# Side-chain changes in an antibody Fv against a RelE/ParE family toxin

The target was a type II toxin-antitoxin system RelE/ParE family toxin from Hafniaceae.

Target sequence: MQHGLEPRHWKPRNDLGAGVTEIRINEDNNQHRIIYVATFHECIYVLHCFVKKTQKTSQKDNEIVALRYQEIIKERSLKHG

Starting Fv, numbered sequentially along each chain: VH: QVQLQESGPGLVKPSETLSLTCTVSGGKSSNIIHIEGWIRQPPGKGLEWIGSIFIKVLHYYNPSLKSRVTISVDTSKNQFSLKMNSMTAADTAVYYCARNGGEFTKYYFIVIPPHFKYWGQGTLVTVSS VL: QSALTQPPSVSGAPGQRVAISCTGSSALSGGGPEFHWYQQLPRTAPKLLIYGKKPRISGVPDRFSGSQSGTSASLVITGLQPEDEADYFCQSSDPGGMVLVFGTGTKVTVL

All structures and binding outcomes here were predicted by computation, and none was measured.

## 1. Heavy Ile32Gly and heavy Pro114His

Heavy Ile32 lay against target Ile34, and heavy Pro114 against target Cys43. Replacing both was predicted to be harmful, so the starting design remained the reference.

The glycine made no lasting contact, the histidine only grazed target His41, and the antibody shifted. Lost hydrophobic packing was a likely cause, though either change could have been responsible.

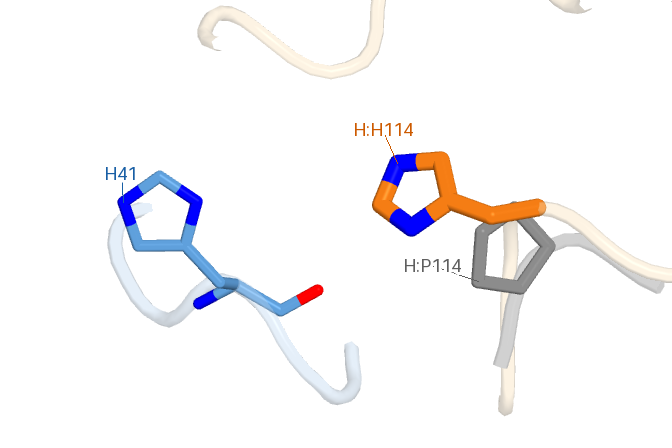
Heavy Pro114His near target His41, with the old binder laid onto the new pose; the old side chain is gray, the new one orange and the target blue. Dashes in these pictures mark polar contacts in a single prediction; the text goes by what most predictions agree on, which may be fewer bonds.

## 2. Light Glu34Ser and light Gly96Ser

Light Glu34 rested on target loop residue Glu42, while light Gly96 had no steady partner. By the model, this variant was less likely to bind, and it was dropped.

Light Ser34 only brushed target Glu42, as light Ser96 did target Ala38. The shorter side chain at 34 may have cost packing, or serine may have suited CDR-L3 poorly.

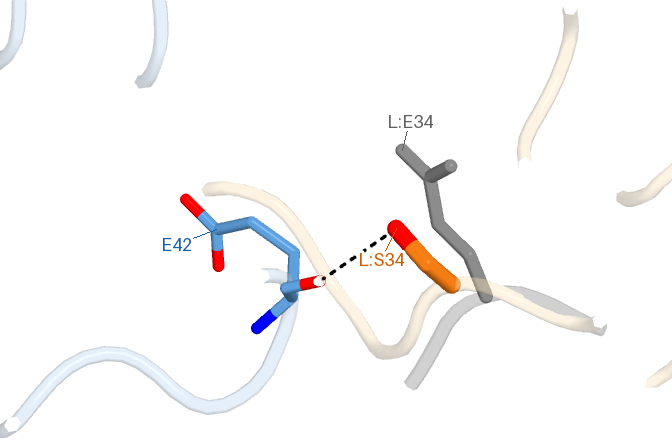
Light Glu34Ser beside target Glu42.

## 3. Heavy Tyr108Asn and light Pro95Val

Heavy Tyr108 in CDR-H3 skimmed target helix residue Arg68, and light Pro95 made no stable contact. The pair was expected to enhance affinity and became the reference.

Neither new residue gained a contact, but neighboring heavy Phe109 reached target Leu47. The benefit was perhaps indirect, with one or both loops settling more comfortably.

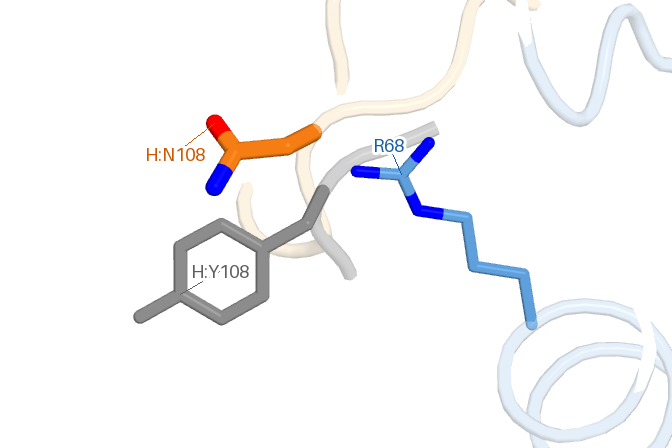
Heavy Tyr108Asn beside target Arg68.

## 4. Heavy Leu58Gly and light Ser29Arg

Heavy Leu58 in CDR-H2 sat among target Leu5, Ile23 and Tyr36; light Ser29 grazed target His41. These changes were expected to reduce affinity sharply and were discarded.

The arginine hydrogen-bonded to target His41, but the glycine held none of leucine's partners, and heavy Val57 lost target Ile25. A new polar contact probably could not repay the uncovering of a hydrophobic patch.

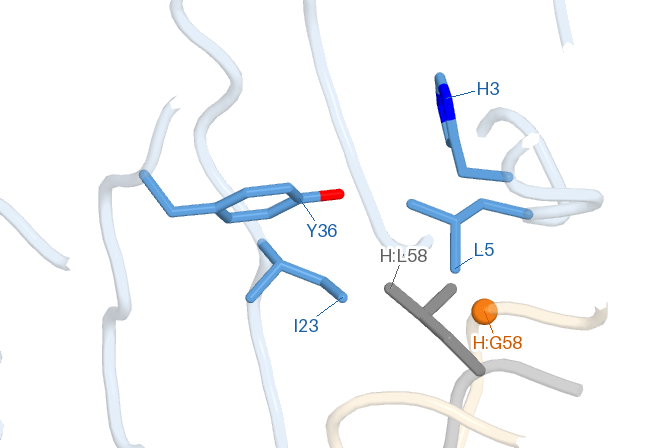
Heavy Leu58Gly with target His3, Leu5, Ile23 and Tyr36.

## 5. Heavy Ile55Leu and light Glu34Ser

Heavy Ile55 touched target strand residues Ile25 and Ile34, and light Glu34 met target His41 and Glu42. Predicted affinity was about the same, and the reference stood.

The leucine kept both partners and added target Tyr36, while the serine retained only target Glu42. Leucine apparently filled isoleucine's hydrophobic role, and the light change was either harmless here or offset.

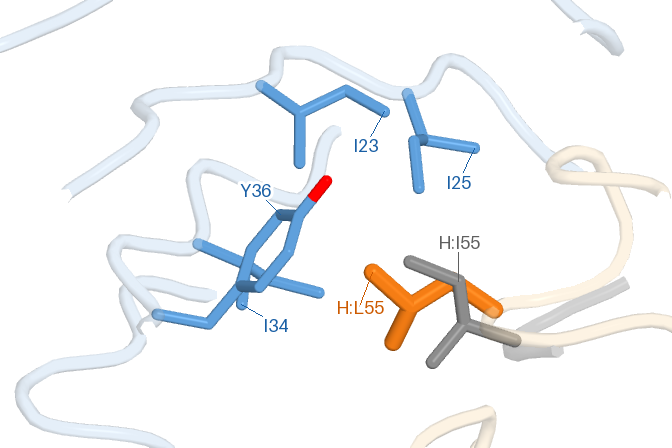
Heavy Ile55Leu among target Ile23, Ile25, Ile34 and Tyr36.

## 6. Heavy Ile112Tyr and light Gly30Ser

Heavy Ile112 shared a backbone hydrogen bond with target Ile44 and leaned on target Val46. The backbone of light Gly30 bonded to target His41. The variant was predicted to be harmless but was not adopted.

The tyrosine preserved both interactions, whereas the serine lost its hold. Backbone pairing can accept different side chains, which may explain the tolerance here.

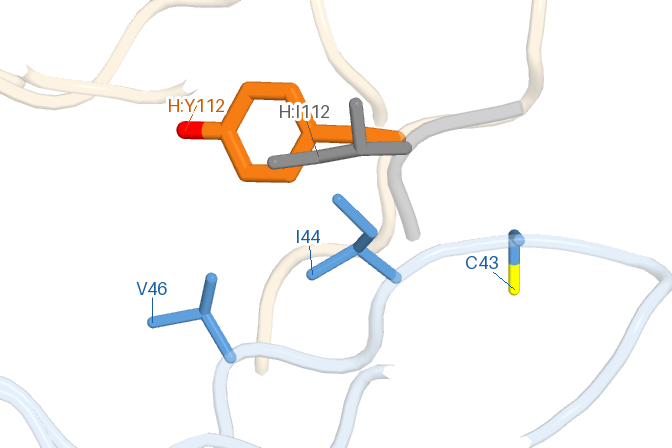
Heavy Ile112Tyr with target Cys43, Ile44 and Val46.

## 7. Light Pro33Leu and light Met98Tyr

Light Pro33 scarcely reached target His41, and light Met98 lay on target Ile44. By the model, binding was about as likely as before, so the reference stayed.

The leucine remained marginal, and the tyrosine covered target Ala38 as well as Ile44. Its ring seemed an adequate substitute for methionine, without any advantage.

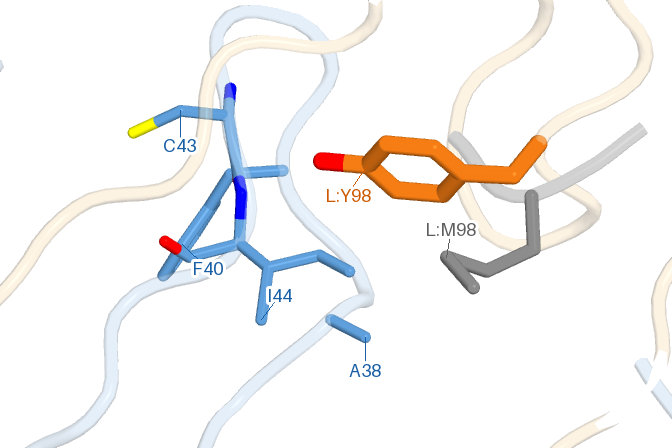
Light Met98Tyr with target Ala38, Phe40, Cys43 and Ile44.

## 8. Heavy Phe109Gly and heavy Ile112Leu

Heavy Phe109 nestled between strand and helix, against target Tyr45, Leu47, Arg68 and Ile72. Heavy Ile112 paired with the backbone of target Ile44 and touched target Val46. The changes were expected to reduce affinity and were not kept.

The antibody shifted, heavy Leu112 paired with target Glu42 instead, and heavy Ile110 lost its backbone bond to target Val46. Heavy Lys106 gained salt bridges to target Glu71 and Glu75, which evidently did not compensate. Removing the aromatic anchor may have let CDR-H3 slip, although the leucine could have contributed.

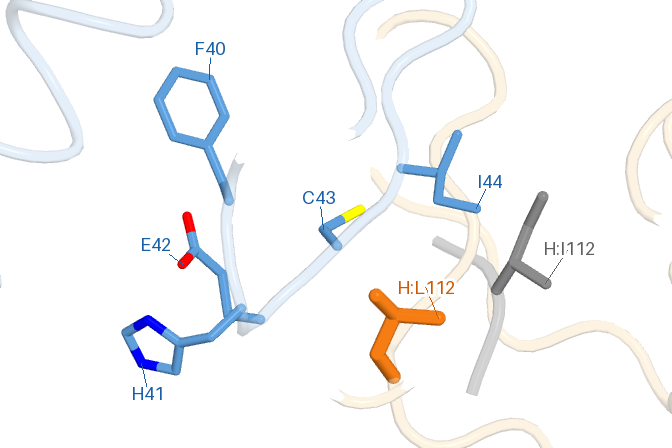
Heavy Ile112Leu with target Phe40 through Ile44, the old binder laid onto the new pose.

## 9. Heavy Phe54Gln and light Gly32Ala

Heavy Phe54 spanned target Tyr36 and Ile44, and the backbone of light Gly32 bonded to target His41. This combination was predicted to be harmful and was set aside.

The alanine kept its bond, but the glutamine held only target Ile44, and heavy Ile55 moved from target Ile25 to Tyr36. A polar amide was probably a poor replacement for a broad nonpolar ring.

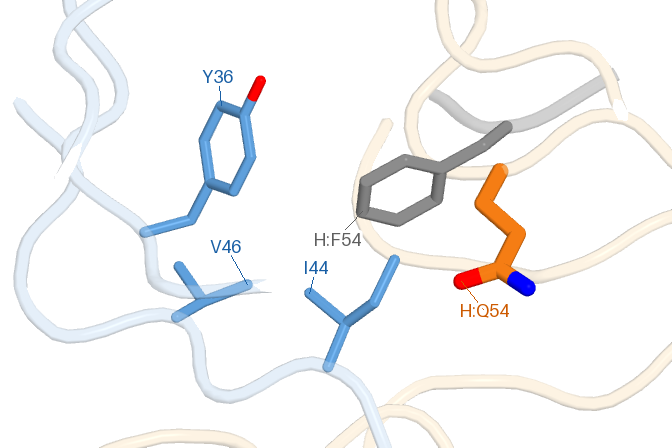
Heavy Phe54Gln with target Tyr36, Ile44 and Val46.

## 10. Heavy Tyr107Phe and light Gly31His

Heavy Tyr107 lightly touched target Arg68, Glu71 and Glu75, and light Gly31 brushed target His41. Expected affinity hardly moved, leaving the reference in place.

The phenylalanine rested on target Glu71 and bonded through its backbone to target Arg68, while the histidine settled against target His41. The contacts did not explain why this closer fit brought no gain.

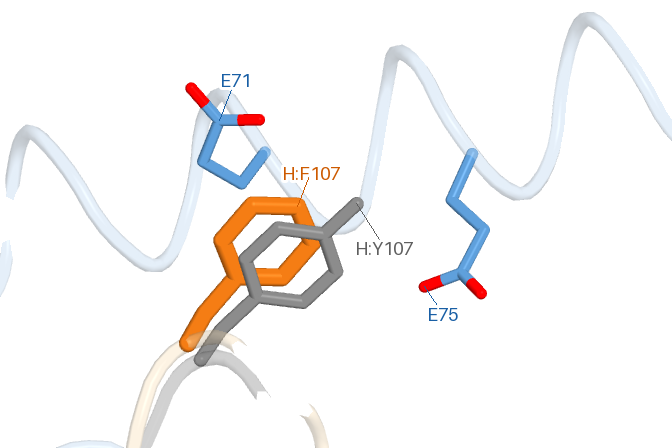
Heavy Tyr107Phe beside target Glu71 and Glu75.

## 11. Heavy Phe54Leu and heavy His59Asn

Heavy Phe54 bridged target Tyr36 and Ile44, while heavy His59 skimmed target His3 and Gly4. The model made this variant less likely to bind, and it was rejected.

The asparagine stayed peripheral. Like glutamine earlier, leucine kept target Ile44 but lost Tyr36. This suggested that the ring's reach mattered beyond hydrophobicity alone, though neither variant isolated it.

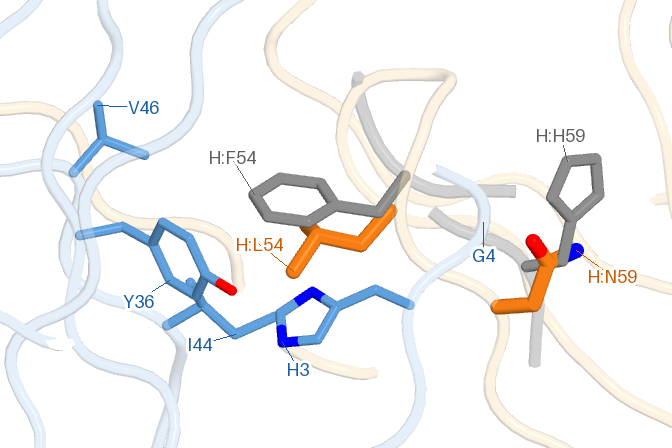
Heavy Phe54Leu and His59Asn with target His3, Gly4, Tyr36, Ile44 and Val46.

## 12. Heavy Val57Leu and heavy Asn108Ile

Heavy Val57 contacted target Leu5 and Ile25, and heavy Asn108 grazed target Arg68. A large reduction in affinity was expected, so neither change was retained.

The antibody shifted, the leucine moved to target Ile23, and the isoleucine paired with the backbone of target Val46, originally heavy Ile110's partner. Heavy Phe54 lost target Tyr36, and heavy Phe109 lost target Leu47. Isoleucine favors strand conformations and may have encouraged a different alignment, or leucine may have disturbed CDR-H2.

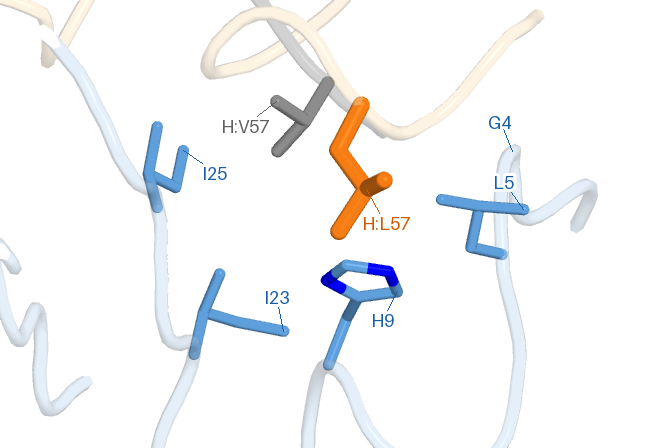
Heavy Val57Leu with target Gly4, Leu5, His9, Ile23 and Ile25.

## 13. Heavy Asn108Gly and light Gly30Asn

Heavy Asn108 had only a glancing contact with target Arg68, and light Gly30 bonded through its backbone to target His41. Together the changes were predicted to be helpful, giving a new reference.

Both new residues made only faint contact. Elsewhere, heavy Val57 gained a backbone bond to target Gly4, heavy Phe54 reached target Val46, and heavy Ile35 met target Ile44 as light Met98 left it. Glycine's conformational freedom may have eased the heavy chain's fit, though its contribution was not isolated.

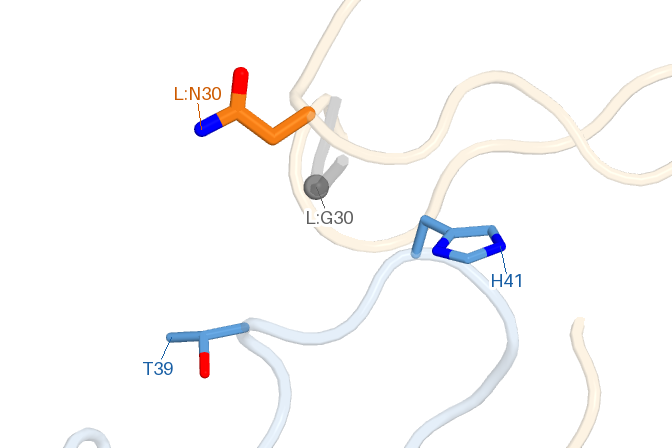
Light Gly30Asn near target Thr39 and His41.

## 14. Heavy Val57Ile and heavy Ile110Leu

Heavy Val57 bonded to target Gly4 and touched target Ile23 and Ile25; heavy Ile110 paired with target Val46. These changes were predicted to be harmless, with no gain, and the reference held.

Both backbone bonds survived. Heavy Ile57 contacted target His3, Leu5, Ile23 and Tyr36, and heavy Leu110 added packing on target Val46. Backbone bonds lost at heavy His59 and Tyr107 may have cancelled any benefit.

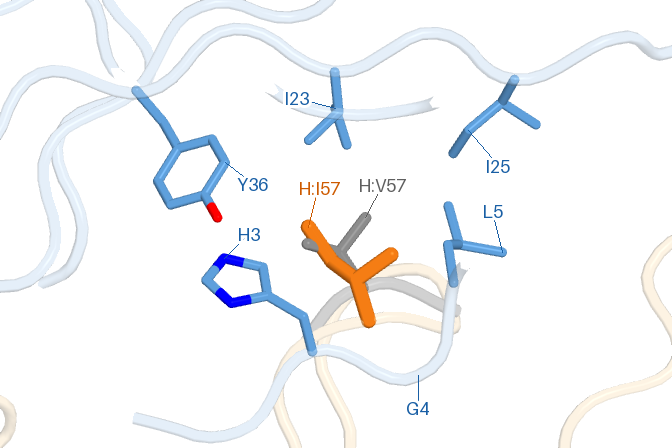
Heavy Val57Ile with target His3, Gly4, Leu5, Ile23, Ile25 and Tyr36.

## 15. Heavy Tyr60Arg and heavy Phe109Trp

Heavy Tyr60 just reached target Ile44, while heavy Phe109 lay against target Tyr45, Arg68, Glu71 and Ile72. By the model, the variant was far less likely to bind, and it was discarded.

The tryptophan occupied the same site and hydrogen-bonded to target Glu71; the arginine brushed target Met1. However, heavy Ile33, Ile35 and Ile55 lost target Ile34, Ile44 and Ile25, respectively. Either the bulkier ring or the new charge may have loosened the hydrophobic center.

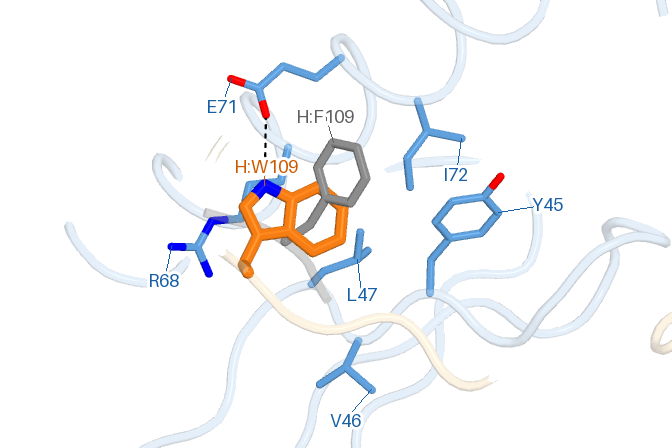
Heavy Phe109Trp with target Tyr45, Val46, Leu47, Arg68, Glu71 and Ile72.

## 16. Heavy Tyr107Ser and light Gly96Pro

Heavy Tyr107 lay along target Glu71 and Glu75, hydrogen-bonding to the latter and, through its backbone, to target Arg68. Light Gly96 skirted target Ala38 through His41. The pair was expected to enhance affinity and was carried forward.

The serine kept the backbone bond and hydrogen-bonded to target Glu71. The proline pressed against target Thr39, Phe40 and His41, although the heavy-chain contacts gained in variant 13 were lost. A short hydroxyl side chain may have suited the acidic helix face, and proline may have steadied CDR-L3.

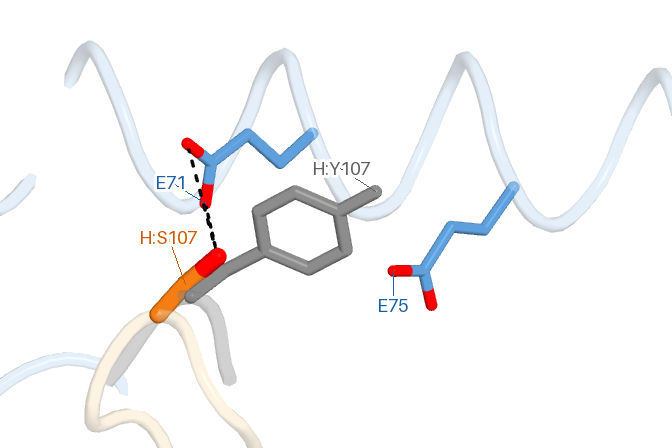
Heavy Tyr107Ser beside target Glu71 and Glu75.

## The final design and what the predictions favored

Variant 16 was the best overall and, by the model, far more likely to bind than the start, with a confidently predicted interface. It carried heavy Tyr107Ser and Tyr108Gly with light Gly30Asn, Pro95Val and Gly96Pro.

Final sequence: VH: QVQLQESGPGLVKPSETLSLTCTVSGGKSSNIIHIEGWIRQPPGKGLEWIGSIFIKVLHYYNPSLKSRVTISVDTSKNQFSLKMNSMTAADTAVYYCARNGGEFTKSGFIVIPPHFKYWGQGTLVTVSS VL: QSALTQPPSVSGAPGQRVAISCTGSSALSNGGPEFHWYQQLPRTAPKLLIYGKKPRISGVPDRFSGSQSGTSASLVITGLQPEDEADYFCQSSDVPGMVLVFGTGTKVTVL

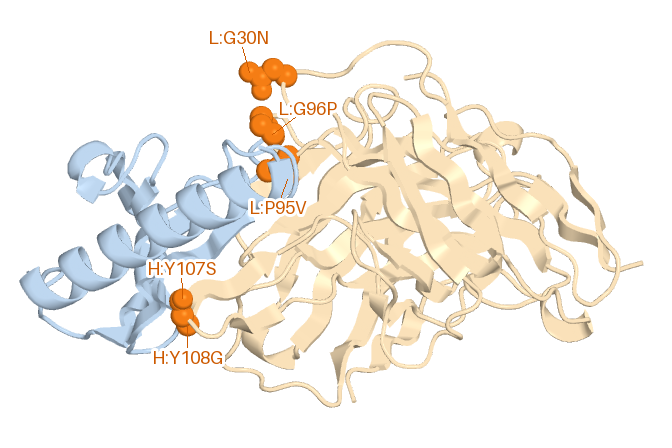
The final complex, with the target pale blue, the binder pale orange and side chains that differ from the start as orange spheres.

Changes always came in pairs, so preferences at single positions remained inferences. The predictions favored hydrophobic cover over the target's strands: aliphatic residues at heavy 32, 33, 55, 57 and 58, and phenylalanine at heavy 54. Every variant that lost the contact between heavy Ile55 and target Ile25 was predicted to be harmful.

In CDR-H3, they favored phenylalanine at heavy 109 between strand and helix, followed by hydrophobic residues at heavy 110 to 112, with backbone bonds to target Val46 and Ile44. Predicted gains came around this center, with small residues at heavy 107 and 108 and with light Asn30, Val95 and Pro96 gathered around target His41.

They disfavored variants that cut hydrophobic anchors to glycine, removed the ring at heavy 54, or combined heavy Leu57 with Ile108 or heavy Arg60 with Trp109. New hydrogen bonds and salt bridges did not rescue predicted affinity in variants that gave up those anchors.